The binder covers a surface formed by two helical stretches and their adjoining loops on a receiver box response regulator from Natronomonas. Structure-based predictions, rather than measurements, supply all the structures and binding effects described here.

Target sequence: MSGPAVLLVEDSGFMASHVSGTLEAAHGMDVRVAETAAEARQRLRDNDIDCLVVNTQLPDENGVEFVRSIQQSADLPSMPSLLFTGEFLEDVAAEAFDAGVVDVVSKEHHAGDSMVVFANRIKVAIDAFEQRLE

Starting binder sequence: HIFDHYIRLLRAAKDERDVEEAFRFIARMIDRKARENPDKRDLYAEARKKAEEVYRERMEEARRERAAQ

Structure prediction before any mutation:
Amino acid sequence: MSGPAVLLVEDSGFMASHVSGTLEAAHGMDVRVAETAAEARQRLRDNDIDCLVVNTQLPDENGVEFVRSIQQSADLPSMPSLLFTGEFLEDVAAEAFDAGVVDVVSKEHHAGDSMVVFANRIKVAIDAFEQRLE
Amino acid sequence: HIFDHYIRLLRAAKDERDVEEAFRFIARMIDRKARENPDKRDLYAEARKKAEEVYRERMEEARRERAAQ
Repeated sequence: MSGPAVLLVEDSGFMASHVSGTLEAAHGMDVRVAETAAEARQRLRDNDIDCLVVNTQLPDENGVEFVRSIQQSADLPSMPSLLFTGEFLEDVAAEAFDAGVVDVVSKEHHAGDSMVVFANRIKVAIDAFEQRLE
Repeated sequence: HIFDHYIRLLRAAKDERDVEEAFRFIARMIDRKARENPDKRDLYAEARKKAEEVYRERMEEARRERAAQ
């Protein structure tokens, strides 16, 4: 198998294709897409996921509240979660970190051409999470 | 090459909302790159004009697709 398994929770077809395509082709990640929080919960039950990347606004649920609920669930495996947002980071960061999000990634600055910073933040989140379990 | 990638994704956008989100993202990225690279402003102006043209075409198509079912 190749790189980390990432679940991208994103309802925009454009953004999902752009992010998954680039992370896979340029950074060797295995990216799965869920378009809703409900679909994301199902994917988390059915698959081994190393890192969750969640859009702030989903059609069925706020992405921060989705992460909060996942962090509190006894039925789902534990994993690092990053918030993926088009909003000002200052406006969302405190609430996201309180919910258990480990990093906040900007669509404008980090989902650009190569996504080197985005990919590195995913890898760092996974590494840090694994160290905390020890 | 990178603008061709974004144009392809914009053309592939699935509905009116996705087209709007795609264009907003692409336009913001072009505007940021233009600010960061003043010596290439004409290049980014051409890219923005192309993205606007494709946006209008794709949005009209998406509206027709919604009206048809």

Target Phe14, Met15 and His18 form a patch against which binder Tyr6, Leu9, Ala22, Phe25 and Ile26 gather. Target Asp11, Ser12 and Gly13 lead into this helix, and a second segment runs from target Lys107 to Asp113. Each variant is built on the template, the best design so far, which at first is the starting binder. Residues belong to the binder unless marked as the target's.

With lysine in place of Asp18, in the binder's second helix, predicted affinity falls. The aspartate hydrogen-bonds to target Ser12 and to the backbone of target Gly13 and Phe14, whereas the lysine variant cannot be placed reliably. A carboxylate suits the exposed amide groups at the start of a helix, and a long, positive side chain probably cannot take over that role.

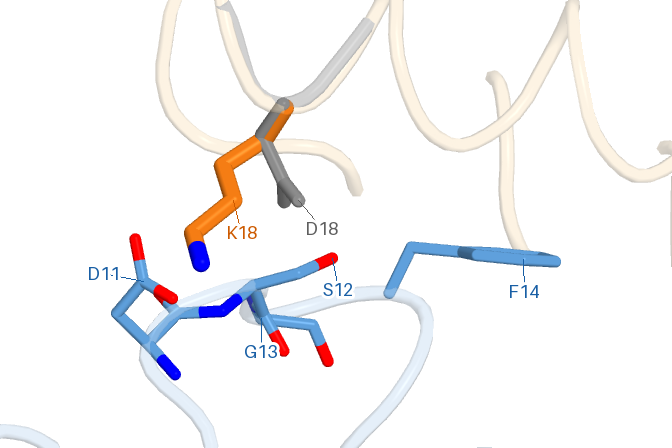
Lysine in place of Asp18, overlaid on the template's pose near target Asp11, Ser12, Gly13 and Phe14, with the old side chain gray, the new one orange and target residues blue. Here and below, any dashes link polar atoms that lie close in one sampled model; the description keeps to bonds found in a majority of the models.

The next variant combines arginine in place of Tyr6, tyrosine in place of Asp18 and aspartate in place of Glu21, and predicted affinity falls. In the template, Tyr6 of the first helix meets target His18 and Asp113, while Asp18 and Glu21 hydrogen-bond to target Ser12. No dependable binding arrangement emerges. Losing Asp18 may contribute, but the three effects are not separated.

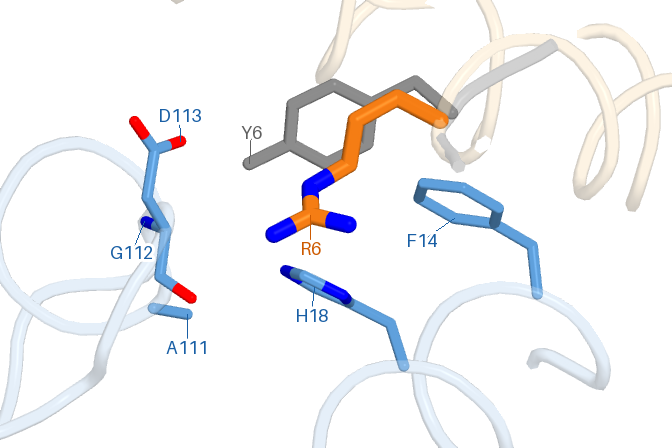
Arginine in place of Tyr6, overlaid on the template's pose near target Phe14, His18 and Asp113.

Glutamine in place of Phe25, in the second helix, lowers predicted affinity. The phenyl ring lies against target Phe14, Met15 and His18, and without it the binder's position is uncertain. A polar amide is probably a poor cover for this largely nonpolar patch.

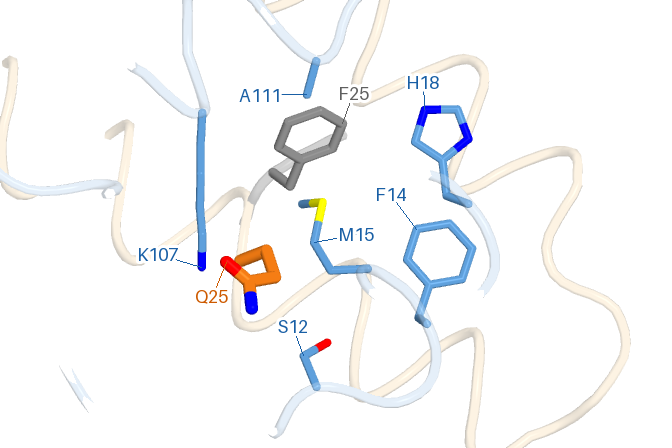
Glutamine in place of Phe25, with target Phe14, Met15 and His18.

With glycine in place of Ala22, predicted affinity rises, and this variant becomes the template. The alanine, in the second helix, rests on target Phe14, which glycine only grazes, and Glu21 loses its hydrogen bond to target Ser12. Removing the methyl group may give the target's ring more room, although the contacts alone do not explain the gain.

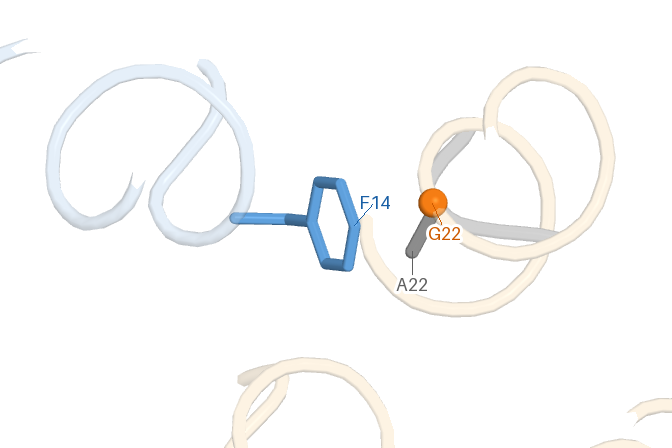
Glycine in place of Ala22, beside target Phe14.

Phenylalanine in place of Ile2, early in the first helix, leaves predicted affinity about level. Ile2 has no consistent contact in this template, while the larger ring reaches target Asp113. The added contact brings no evident benefit, and the template keeps isoleucine.

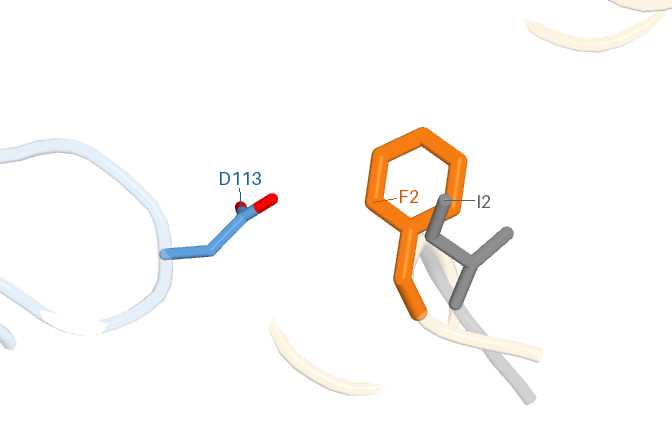
Phenylalanine in place of Ile2, beside target Asp113.

When glutamine stands in place of Met29, in the second helix, predicted affinity rises. Methionine only brushes target Asp113, whereas glutamine hydrogen-bonds to the backbone of target Glu108. This bond appears to outweigh the one lost between Tyr6 and target Asp113, and Gln29 joins Gly22 in the template.

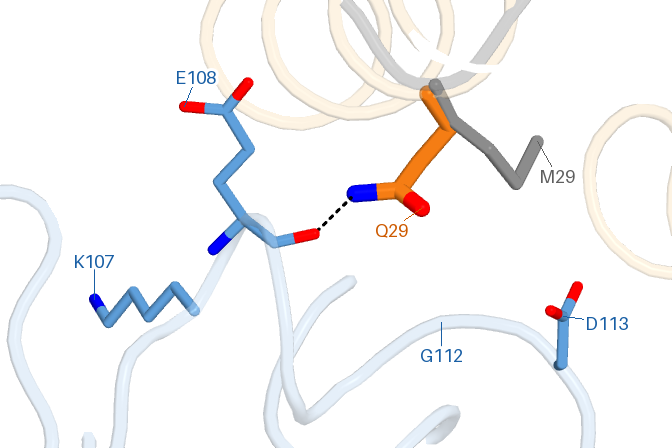
Glutamine in place of Met29, with target Glu108, Gly112 and Asp113.

Arginine in place of Gln29 makes predicted affinity fall. It gives up the bond to the target Glu108 backbone for contact with target Gly112 and a salt bridge to target Asp113. Meanwhile, Lys33 loses its own bridge to that aspartate, and Phe25 loses contact with target Ala111. The new charge pair thus seems merely to displace an existing one.

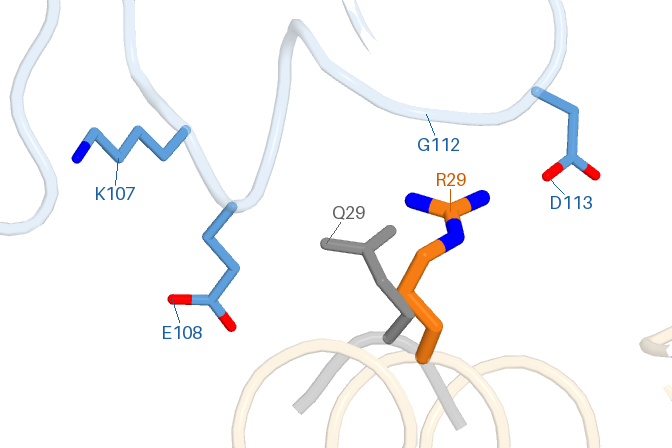
Arginine in place of Gln29, with target Glu108, Gly112 and Asp113.

Farther along the second helix, glutamine in place of Arg35 leaves predicted affinity essentially unchanged. Neither side chain engages the target consistently, which fits a position outside the interface. The substitution is not carried forward.

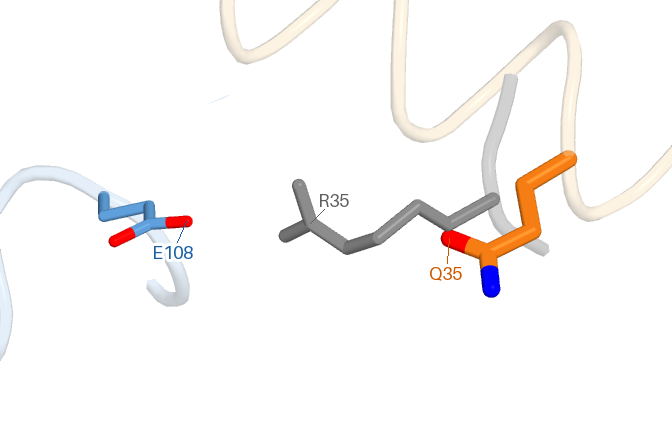
Glutamine in place of Arg35, shown with target Glu108.

Alanine in place of Ile2, glutamine in place of Leu9 and arginine in place of Lys33 together lower predicted affinity. Ile2 rests on target Asp113 in this template, and alanine scarcely reaches it, while Arg33 preserves the salt bridge there. Gln9 stays against target Phe14 and His18 and hydrogen-bonds to the latter, but His5 loses its own bond to that histidine. The bond to target Ser12 passes from Asp18 to Glu21, and Lys14 loses a salt bridge to target Glu35. No single substitution can be blamed.

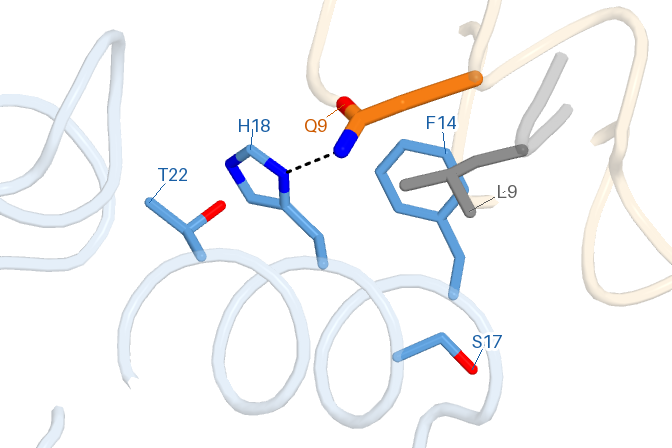
Glutamine in place of Leu9, with target Phe14, Ser17, His18 and Thr22.

With methionine in place of Leu9, in the first helix, predicted affinity falls. Methionine keeps leucine's contacts with target Phe14 and His18 and adds target Ser17. However, His5 again loses its bond to target His18, and Glu21 again replaces Asp18 as the partner of target Ser12. A longer, unbranched side chain here may shift these hydrogen bonds unfavorably.

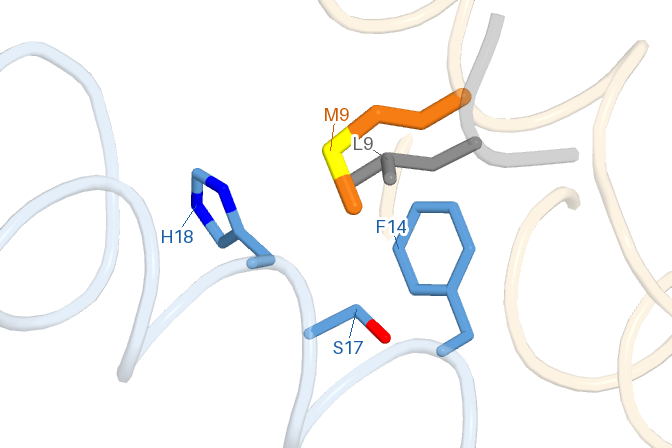
Methionine in place of Leu9, with target Phe14, Ser17 and His18.

For a variant with valine in place of His5 and glutamate in place of both Tyr6 and Lys14, predicted affinity falls. The His5 hydrogen bond to target His18 disappears, as does the salt bridge from Lys14, in a loop, to target Glu35. Glu6 still lies against target His18, and Leu9 gains contact with target Ser17. The lost polar links and the added negative charge facing an acidic target are both plausible causes.

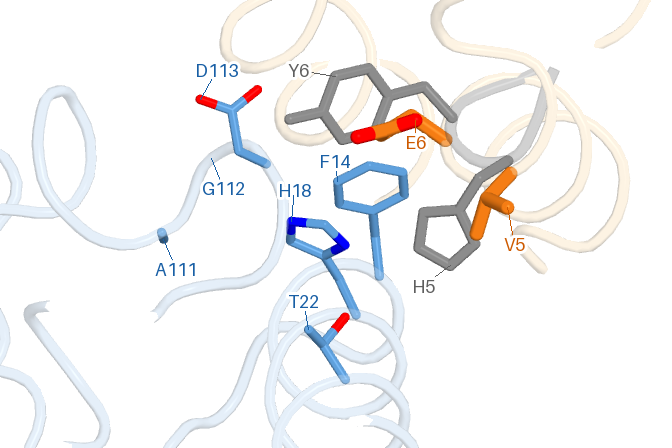
Glutamate in place of Tyr6 and valine in place of His5, with target Phe14, His18 and Asp113.

Asparagine in place of Gln29 brings a fall in predicted affinity. One methylene shorter, it makes no bond to the target Glu108 backbone and only skims target Gly112 and Asp113, although Tyr6 regains its bond to that aspartate. Taken with methionine and arginine, this suggests that the position needs both an amide and sufficient reach.

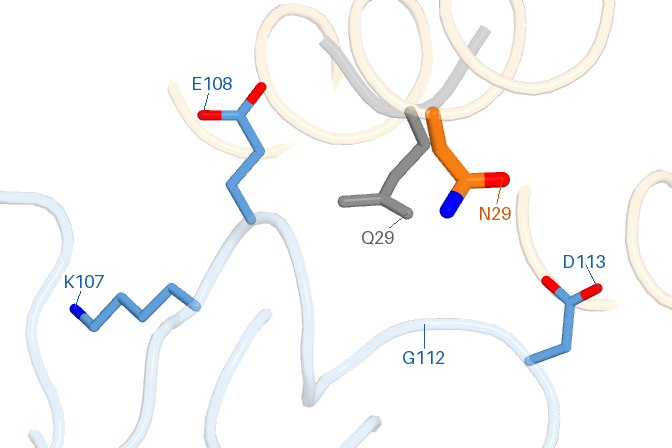
Asparagine in place of Gln29, with target Glu108, Gly112 and Asp113.

With lysine in place of Asp18, alanine in place of Gly22 and tryptophan in place of Gln29, predicted affinity falls sharply. The variant removes the side chains that bond to the target backbone at Gly13, Phe14 and Glu108, and restores the methyl group beside target Phe14. These costs may add up, but the modelled complex is too uncertain to show new contacts.

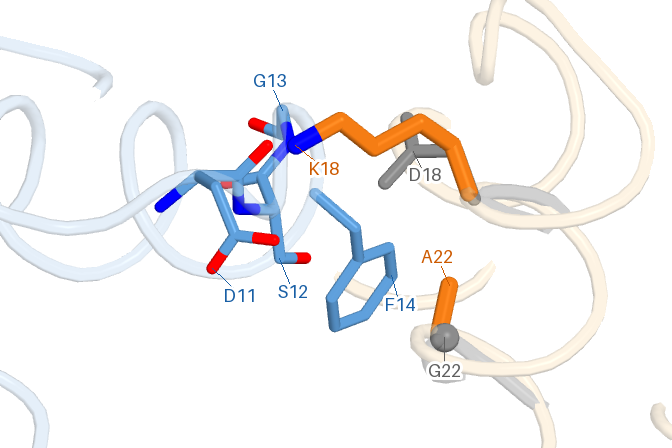
Lysine in place of Asp18 and alanine in place of Gly22, overlaid on the template's pose near target Ser12, Gly13 and Phe14.

Leucine in place of Glu21, in the second helix, raises predicted affinity. The glutamate sits close to target Glu10, a like charge, whereas leucine is neutral and lightly touches target Ser12. Arg32 also gains contact with target His109. Relief of charge repulsion is a likely explanation, and Leu21 enters the template.

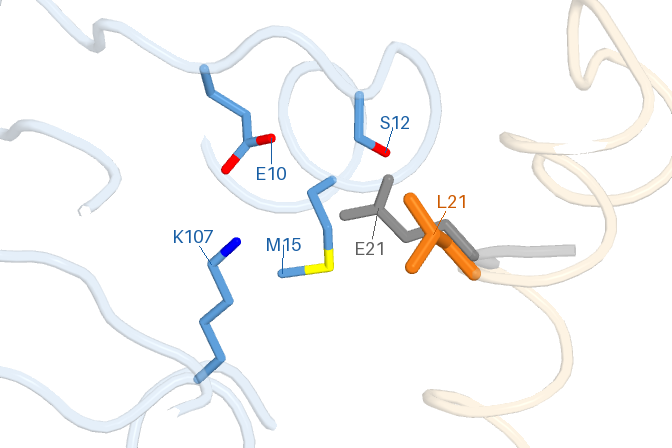
Leucine in place of Glu21, with target Glu10, Ser12, Met15 and Lys107.

With tryptophan in place of Phe25, predicted affinity falls. The indole retains contact with target Phe14, Met15, His18 and Ala111, adds target Gly112 and hydrogen-bonds to the target Lys107 backbone. Tyr6 bonds to target Asp113 and Arg28 forms a salt bridge with target Glu108, while Arg32 leaves target His109. These changes, mostly gains, do not explain the result, though the larger ring may fit with some strain.

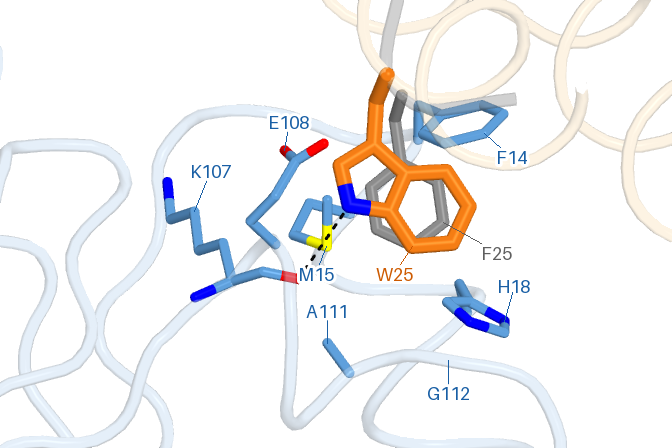
Tryptophan in place of Phe25, with target Phe14, Met15, His18 and Lys107.

Valine in place of Ile2 and phenylalanine in place of Arg17 next accompany tryptophan in place of Phe25, and predicted affinity falls steeply. Valine loses the contact with target Asp113, and Phe17, in the second helix, makes only glancing contact with target Asp11, where arginine forms a salt bridge. Trp25 again covers a wider area, Leu21 settles against target Ser12, and Arg32 leaves target His109. The drop exceeds that for tryptophan alone, suggesting a further cost at position 2, position 17 or both.

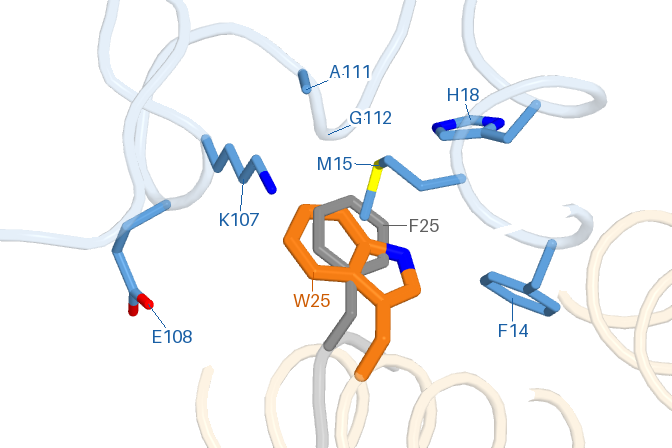
Tryptophan in place of Phe25 in the triple variant, with target Phe14, Met15, His18 and Lys107.

With serine in place of His1, phenylalanine in place of Ile2 and leucine in place of Tyr6, predicted affinity rises sharply, and all three are kept. Position 1 has no lasting target contact before or after. Phe2 extends the contact at target Asp113 to target Gly112, Leu6 meets target Phe14 as well as His18, and Arg28 gains contact with target Glu108. Since Phe2 alone makes little difference on an earlier template, better nonpolar packing by Leu6 is a plausible contributor, but no variant isolates it.

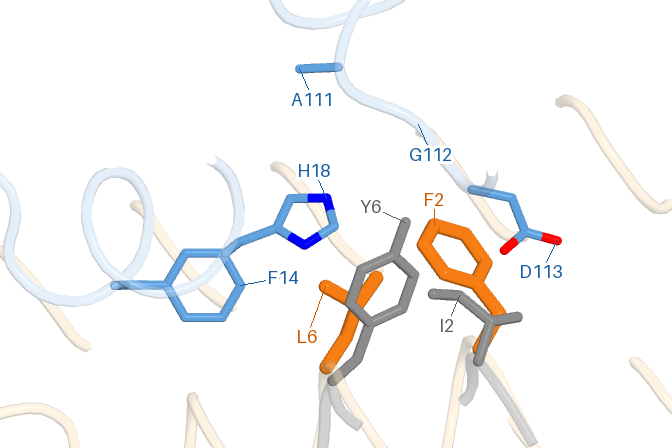
Leucine in place of Tyr6 and phenylalanine in place of Ile2, with target Phe14, His18, Gly112 and Asp113.

This variant is the best design overall, with predicted affinity far above that of the starting binder. It carries the new residues Ser1, Phe2, Leu6, Leu21, Gly22 and Gln29.

Final binder sequence: SFFDHLIRLLRAAKDERDVELGFRFIARQIDRKARENPDKRDLYAEARKKAEEVYRERMEEARRERAAQ

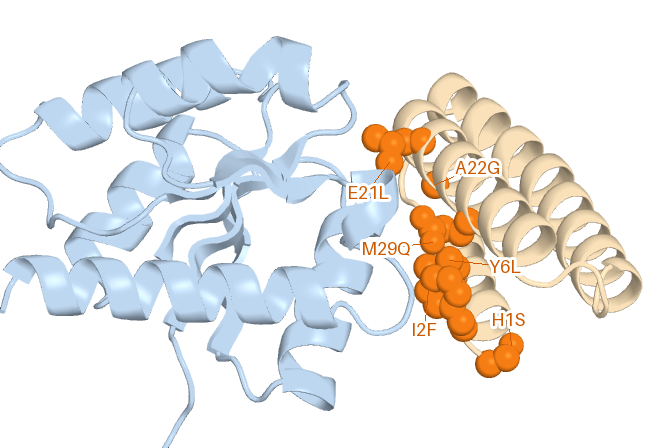
The final complex, with the target pale blue, the binder pale orange and side chains that differ from the start as orange spheres.

The predictions favor a binder that covers target Phe14, Met15 and His18 with closely fitted nonpolar side chains: leucine at positions 6 and 9, phenylalanine at 25 and isoleucine at 26, with glycine at 22. Around this core they favor well-placed polar groups, chiefly Asp18 at the start of the target helix and Gln29 at the target Glu108 backbone. The best design also keeps His5 at target His18 and Arg17 at target Asp11, though these are only varied in combinations, and lays Phe2 over target Gly112 and Asp113. Position 21 is better filled by neutral leucine than by an acid near target Glu10.

The predictions disfavor lysine at 18, glutamine or tryptophan at 25, methionine at 9, and side chains at 29 that miss the target backbone. Additional contacts do not by themselves raise predicted affinity, particularly when they displace existing hydrogen bonds or salt bridges.